The binder covered a mostly helical surface of a phage tail protein, where a run of acidic side chains lay beside a hydrophobic patch and a pair of basic residues. The target sequence, which may represent just one domain of the protein, was: MKNLKAALLAPRAHVKAVEIFGTAVNLRRMTATELMDLEDAVEKLSEAGNGREASRLNVQIVLDCLVDDKGKPIPAGDLPTAEELMDTHDNATIIAAINLVKRHSIGTLEDAEKN

The binder was an antibody Fv, its heavy and light chains each numbered sequentially rather than by an antibody numbering scheme. It began as: VH: QVQLQESGPGLVKPSETLSLTCTVSGGYDNAFLAAWGWIRQPPGKGLEWIGSIYDWGGTAYNPSLKSRVTISVDTSKNQFSLKMNSMTAADTAVYYCARFDVRLKPSSSHGFDQYVRYWGQGTLVTVSS VL: QSALTQPPSVSGAPGQRVAISCTGSSANIGAGYSVHWYQQLPRTAPKLLIYGNSKRPSGVPDRFSGSQSGTSASLVITGLQPEDEADYFCQSLESGSRAVVFGTGTKVTVL

In silico complex, binder last:
């Protein structure tokens, strides 16, 4: 490795195949920055009384974590919007999708805590 | 907003198993990370955490109760449950189901946090022969 | 295993300031875990009053404030109102197990 900075910044693809919205998809993990930014944004919106936008951000992270079978981003034009998903699916279906993304991104930390 | 409602028996005989269910309703709740759990309060006394089950999976239990407690989720019914074995008179309490906010800061040794955002109204469980 | 320690009761006249201490140890507050506060009106469930040491959820008046220093935390109520008569509980996490631990509770009486 001739460039340590590039090596340390090289992403580690942790892609997992799951089913959401009745559809087989591939999920990447959120980055640490994405996780922290989402937590902070959702907290601020909820405390300001904007629960609808906070919910939309939670749905948006599901879309942002979708990748193709090679772990590459899917073009936004090939995906629904978060609003379209929320207009189409019941709350239980939406929550289930969000929880699968959370499990893929966070499960390692929780497993270490139990060990 | 999230609403929580406990259901289950109000009277349990000594040595029997308590089984409680919490039904979750209301609109979107907007915390990114959440846990679902149980807290009890003996009459006229303080609060005791029983355990939590996290949205992404996994459980944590009060070490003093862990050997006889199980918390589980039925996502198809928007419910989670408490099972507590070997009940005694000391277990007489109001039992609350609860929705916890969870914070997770990966770069901080003390970034993990949980606190109750929403409480159920509580259900009194009396252990008596 | 041990609860966070609070005074059993405090009292004040309407308009006055009261403070409730929450004393922990190096195994909880002193390890850097945040302190949260709950208000329990008579014969009701508790409700979240303060989280993350000092943050107020929507709907909680700014006369409630929280702070943390060392192994202890404090809830301050200014401009005490009759409806503030309730039990107040602090809460943190225990180091190692990350178990949720509550304070012993404080009854606030408005004279």
């Amino acid at each position: 490795m001739k460039n340590l900075k590039a090596a340390l910044l090289a992403p580690r693809a942790h892609v997992k195949a799951v089913e959401i919205f009745g559809t087989a998809v591939n999920l990447r993990r959120m980055t640490a920055t994405e996780l922290m930014d989402l937590e902070d944004a959702v907290e601020k919106l909820s405390e300001a009384g904007n629960g609808r936008e906070a919910s939309r951000l939670n749905v948006q992270i599901v879309l942002d974590c979708l990748v193709d079978d090679k772990g590459k981003p899917i073009p936004a034009g090939d995906l629904p919007t978060a609003e379209e998903l929320m207009d189409t699916h019941d709350n239980a279906t939406i929550i289930a999708a969000i929880n699968l993304v959370k499990r893929h991104s966070i499960g390692t930390l929780e497993d270490a805590e139990k060990n | 907003q999230v609403q929580l409602q406990e259901s289950g028996p109000g009277l349990v005989k000594p040595s029997e198993t308590l089984s409680l269910t919490c039904t979750v309703s209301g609109g979107y709740d907007n915390a990114f990370l959440a846990a679902w759990g149980w807290i009890r309060q003996p009459p006229g006394k303080g609060l005791e955490w029983i355990g939590s089950i996290y949205d992404w999976g996994g459980t944590a239990y009060n070490p003093s109760l862990k050997s006889r407690v199980t918390i589980s989720v039925d996502t198809s019914k928007n419910q989670f449950s408490l099972k507590m074995n070997s009940m005694t008179a000391a277990d007489t309490a109001v039992y609350y189901c609860a929705r916890f906010d969870v914070r997770l800061k990966p770069s901080s040794s003390h970034g993990f946090d949980q606190y109750v955002r929403y409480w159920g109204q509580g259900t009194l469980v009396t252990v008596s022969s | 295993q041990s609860a966070l320690t609070q005074p059993p009761s405090v009292s004040g006249a309407p308009g006055q300031r009261v403070a409730i201490s929450c004393t922990g140890s190096s195994a909880n507050i002193g390890a850097g875990y945040s302190v949260h506060w709950y208000q329990q009106l008579p014969r009701t469930a508790p409700k979240l009053l303060i989280y993350g040491n000092s943050k107020r959820p929507s709907g909680v008046p700014d006369r409630f404030s929280g702070s943390q220093s060392g192994t202890s935390a404090s809830l301050v109520i200014t401009g005490l109102q009759p409806e503030d008569e309730a039990d107040y509980f602090c809460q943190s996490l225990e180091s190692g197990s990350r178990a949720v631990v509550f304070g012993t509770g404080t009854k606030v009486t408005v004279l």

All structures and effects on binding described here were computed, and none has been checked by experiment.

In the starting model, heavy CDR-H1 reached the target's hydrophobic patch around M30, L35 and L38, while CDR-H2 met target K102, R103 and I106. CDR-H3 and the light chain faced the target's acidic E39, D40, E43 and E47, and CDR-L3 reached target E113. This design served as the current lead until another scored above it.

The first design carried light S54N, replacing a CDR-L2 serine that had no lasting contact with the target. It scored about level with the current lead and was not kept. The asparagine made no lasting contact either, so this exchange of small polar side chains apparently mattered little.

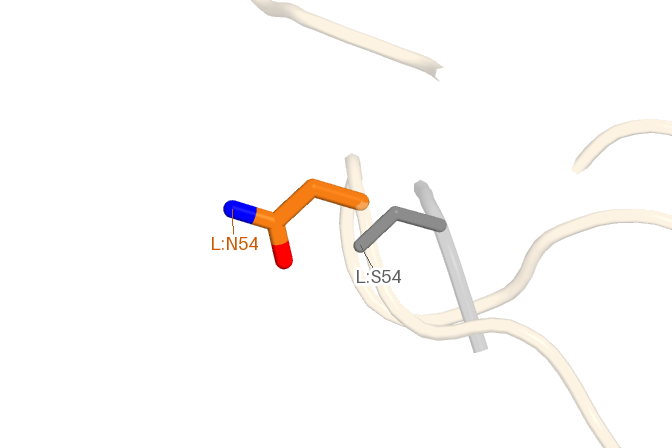
Light S54N is shown with no target residue near enough to draw; in the close-ups, the old side chain is gray, the new one orange and target residues blue. The close-ups each come from a single predicted structure, whose polar contacts are dashed; the text counts only contacts that most of the models share.

Heavy S108P put proline in place of a CDR-H3 serine that also stood clear of the target. The score was essentially unchanged, and the serine stayed. Proline gained no contact, and elsewhere the backbone hydrogen bond from heavy N30 to target N58 disappeared. The loop seemed able to tolerate a stiffer residue here without profiting from it.

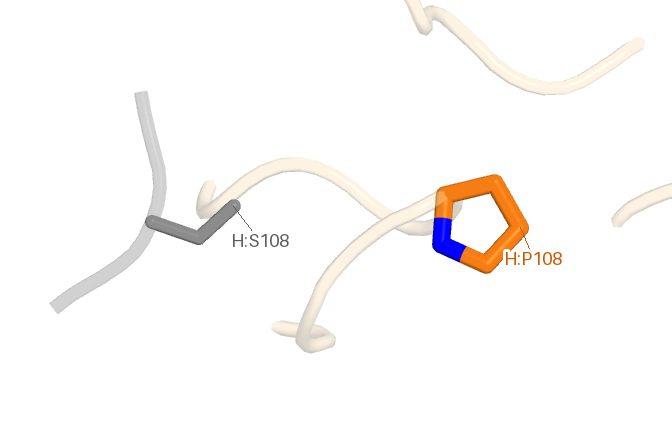
Heavy S108P is shown with the old binder laid onto the new pose and no target residue within drawing range.

In CDR-H2, heavy D55Y replaced an aspartate that formed a salt bridge with target K102. The result was a large predicted loss. The variant could not be placed reliably on the target, so its contacts could not be read. Tyrosine is neutral and much bulkier, and it probably gave up the charge pairing while crowding the site.

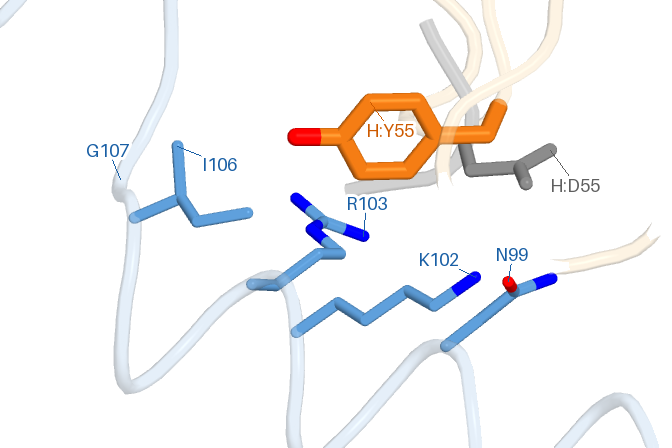
Heavy D55Y is shown with target N99, K102, R103, I106 and G107.

Heavy V102P changed a CDR-H3 valine that only grazed target E39. This design scored far below the current lead, and its binding position was uncertain. So faint a contact could hardly explain the drop. Proline restricts the backbone and lacks an amide hydrogen, so it may have distorted the stretch that presented heavy R103 and L104 to the target.

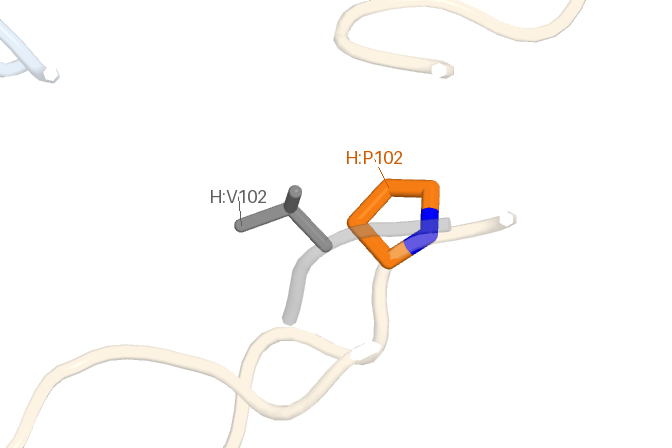
Heavy V102P is shown with no target residue close enough to include.

The neighboring replacement, heavy R103F, removed an arginine that lay against target E39 and formed salt bridges with E39, D40 and E43. By the score it was greatly inferior, and no dependable arrangement of the complex emerged. Arginine can share its positive charge among several carboxylates, whereas a phenyl ring would likely have left this acidic cluster without a partner.

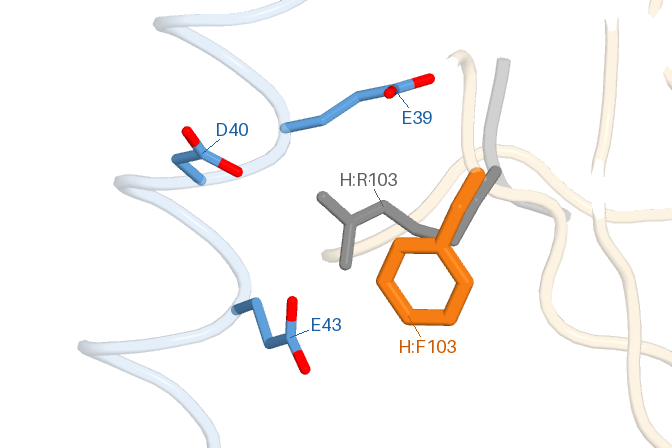
Heavy R103F is shown beside target E39, D40 and E43.

The next design combined heavy G57K/light Y51D. The CDR-H2 glycine had brushed target R103, while the light framework tyrosine rested against target E43 and E47 and hydrogen-bonded to both. The design scored below the current lead, with no well-defined binding position. Each replacement could have brought like charges together, lysine near the target's arginine and aspartate near its glutamates, but their effects could not be separated.

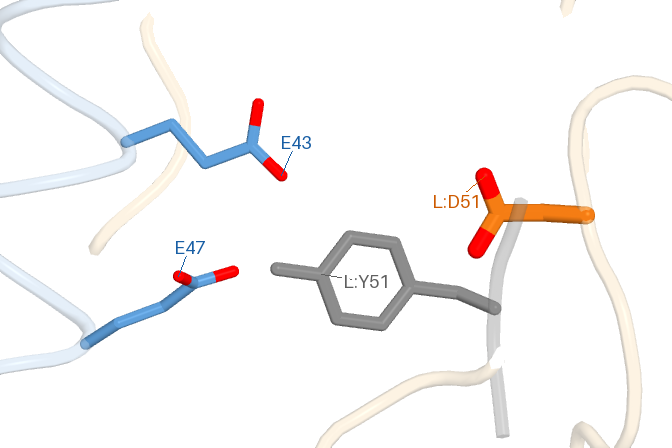
Light Y51D is shown beside target E43 and E47.

Heavy D101H/light S54N paired a CDR-H3 replacement with the CDR-L2 one tried earlier. Neither original residue held a persistent contact with the target. The modelled interface improved greatly, and this design became the current lead, carrying both replacements forward.

Neither new residue engaged the target. Instead, heavy F32 added contacts with target I61 and I98, and heavy Y28 met target I95, while light Y51 lost its hydrogen bond to target E47. Since light S54N alone had made little difference, heavy D101H was the likelier cause, though cooperation between them was possible. Histidine may have altered the loop's shape or removed an unhelpful negative charge near an acidic surface; the contacts did not settle the mechanism.

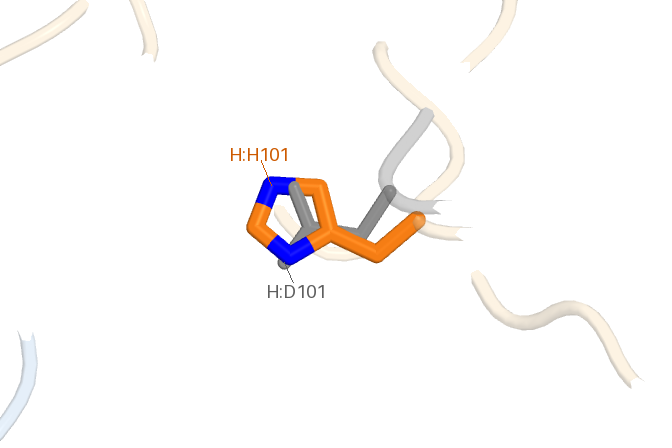
Heavy D101H is shown with no target residue near enough to appear.

Heavy W56H replaced a CDR-H2 tryptophan that now lay against target K102, I106 and E110, with a hydrogen bond to E110 and a backbone hydrogen bond to R103. A predicted loss followed, and tryptophan was retained. Histidine touched target K102, R103 and I106 and hydrogen-bonded to the backbone of G107, but no longer reached E110. Heavy F32 also traded target M30 and I98 for E39 and V42. The smaller ring probably covered this site less well and let the neighboring loop slip.

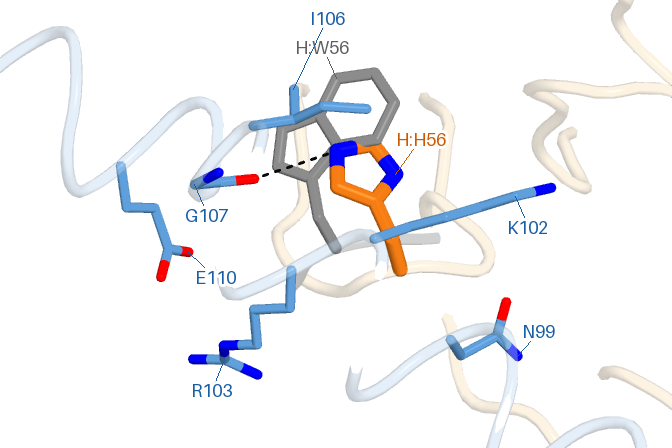
Heavy W56H is shown with target N99, K102, R103, I106, G107 and E110.

Heavy F32Y/light K55Y altered CDR-H1 and CDR-L2 together. The phenylalanine had nestled among target M30, L35, L38, I61, I98 and K102, with a backbone hydrogen bond to K102, and the lysine had formed a salt bridge with target E43. The modelled interface deteriorated sharply. Heavy Y32 kept most of its surroundings but lost target I98, light Y55 held no contact, and heavy R103 lost its salt bridges to target E39 and D40. Weaker charge pairing, a hydroxyl in a nonpolar pocket, or both could have been responsible.

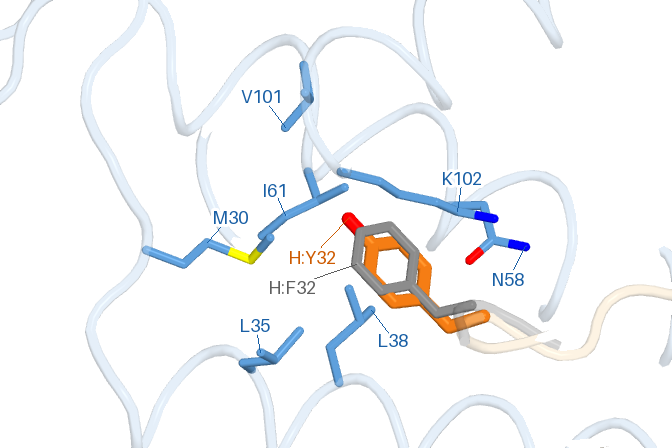
Heavy F32Y is shown among target M30, L35, L38, N58, I61, V101 and K102.

Heavy F32Q/L104F changed the same pocket residue along with a CDR-H3 leucine, which touched target L35 and hydrogen-bonded through its backbone to target E39. This pair scored far below the current lead. The binder shifted, leaving heavy Q32 only skimming target E39, while heavy F104 lay against target L35, M36 and I106. Polar glutamine plausibly failed to hold the hydrophobic pocket, although this design could not apportion the loss.

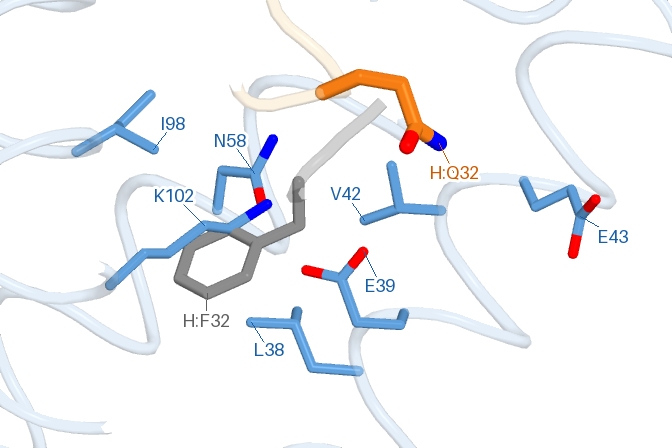
Heavy F32Q is shown with target L38, E39, V42, E43, N58, I98 and K102.

Within CDR-H1, heavy Y28F/F32Y removed a hydroxyl from the ring touching target I95 and added one to the ring in the pocket. The predicted loss was large. The binder moved, with heavy F28 meeting target N91 and heavy Y32 leaving the pocket for target S46. Both designs containing heavy F32Y had now fared poorly, casting suspicion on that hydroxyl, but tyrosine had stayed in the pocket before and was never tried alone.

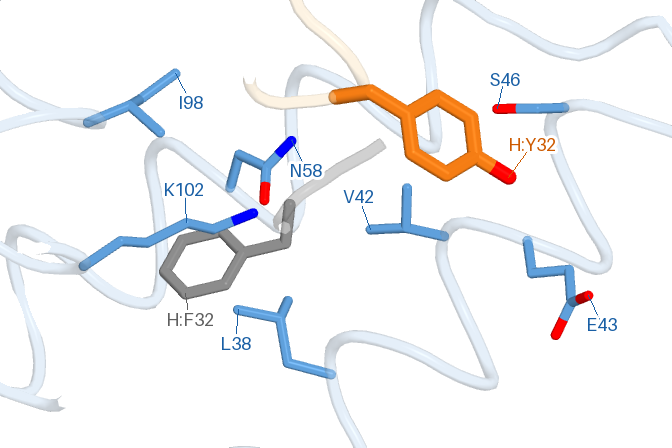
Heavy F32Y is shown with target L38, V42, E43, S46, N58, I98 and K102.

Heavy F32K/light Y51R introduced positive charges in place of the pocket phenylalanine and the framework tyrosine, which still touched and hydrogen-bonded to target E43. The design was far inferior by the score, and the model gave no trustworthy placement. Arginine might have suited the nearby glutamates, but burying lysine among hydrophobic residues beside target K102 would be costly. Neither contribution was isolated.

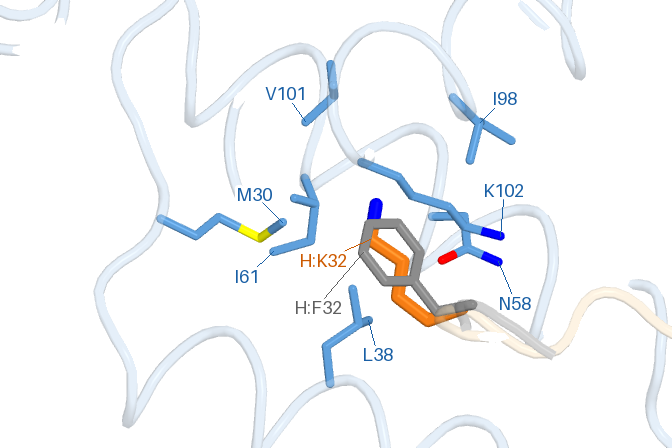
Heavy F32K is shown among target M30, L38, N58, I61, I98, V101 and K102.

Heavy N30L/light R98Y came next. The CDR-H1 asparagine had touched target A54 and hydrogen-bonded to target S55, the backbone of G51 and, through its own backbone, N58. The CDR-L3 arginine had formed salt bridges with target E110 and E113. The modelled interface deteriorated severely.

In a shifted complex, heavy L30 kept the backbone bond and lay against target S55, N91, I94 and I95. Light Y98 touched target D111 and A112 and hydrogen-bonded to the backbone of T108. Meanwhile, heavy F32 lost target M30, L35 and L38. The original polar interactions had probably helped hold the binder in register, and either replacement could have disturbed that.

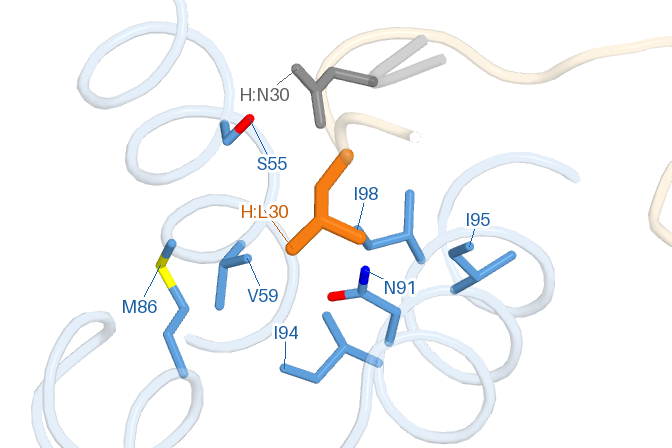
Heavy N30L is shown with target S55, V59, M86, N91, I94, I95 and I98, the old binder laid onto the new pose.

Heavy F32Q was then tried alone, removing the ring that sat between target M30, L35, L38, I61, I98 and K102. It scored far below the current lead, and its position on the target was unresolved. This replacement was therefore sufficient for a large predicted loss, most likely because glutamine could not supply the ring's nonpolar surface. It also meant that the earlier pairing said little about heavy L104F.

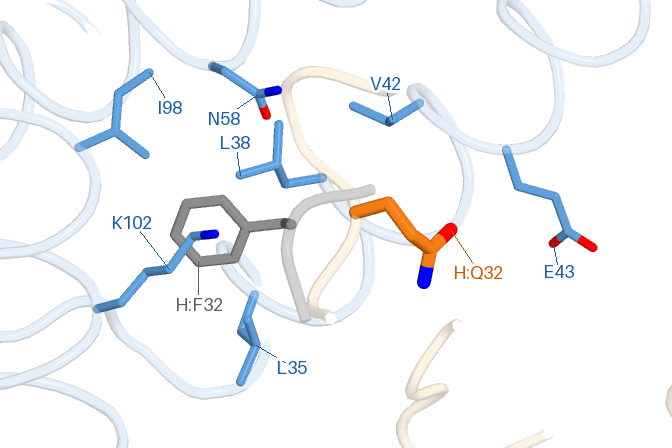
Heavy F32Q is shown with target L35, L38, V42, E43, N58, I98 and K102, the variant laid onto the earlier design's pose.

Heavy L104Y replaced the CDR-H3 leucine that touched target L35 and made a backbone hydrogen bond to target E39. It brought a predicted gain and became the current lead. Tyrosine preserved the backbone bond and lay against target L109 instead of L35. Its broader ring may have fitted this edge of the site better, though leucine had also reached L109 in the starting design, so that contact alone did not explain the gain.

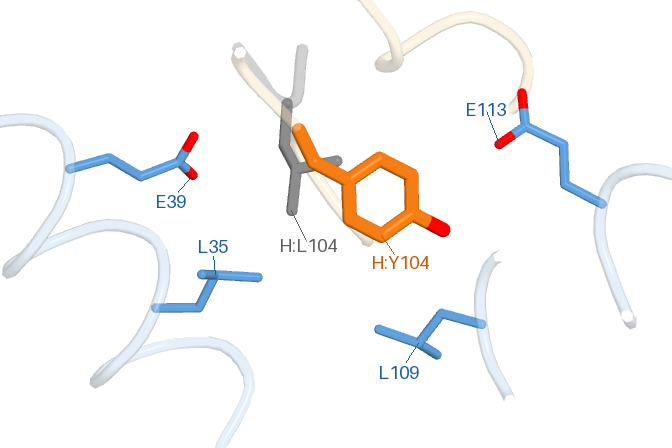
Heavy L104Y is shown with target L35, E39, L109 and E113.

This last design was the best overall, carrying heavy D101H/L104Y and light S54N. It scored far above the start and had a confidently predicted interface. Its sequence was: VH: QVQLQESGPGLVKPSETLSLTCTVSGGYDNAFLAAWGWIRQPPGKGLEWIGSIYDWGGTAYNPSLKSRVTISVDTSKNQFSLKMNSMTAADTAVYYCARFHVRYKPSSSHGFDQYVRYWGQGTLVTVSS VL: QSALTQPPSVSGAPGQRVAISCTGSSANIGAGYSVHWYQQLPRTAPKLLIYGNNKRPSGVPDRFSGSQSGTSASLVITGLQPEDEADYFCQSLESGSRAVVFGTGTKVTVL

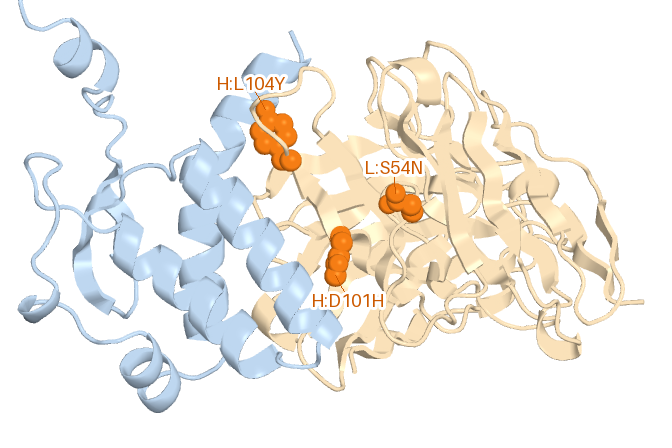
The whole final complex is shown with the target pale blue, the binder pale orange and the side chains that differ from the start as orange spheres.

Taken together, the predictions favored a hydrophobic anchor surrounded by complementary charges. The anchor was phenylalanine at heavy 32, in the target pocket of M30, L35, L38, I61 and I98. Around it, they favored arginine at heavy 103 for target E39, D40 and E43, aspartate at heavy 55 for target K102, and the large tryptophan ring at heavy 56 against target K102, R103 and I106. Tyrosine was preferred to leucine at heavy 104, and histidine at heavy 101 probably helped indirectly. Evidence for keeping the hydrogen-bonding heavy N30 and light Y51, and the positive light K55 and R98, came only from paired replacements. The things to avoid were polar or charged side chains in the pocket, aromatic rings in place of salt bridges, like charges facing each other, and proline at heavy 102.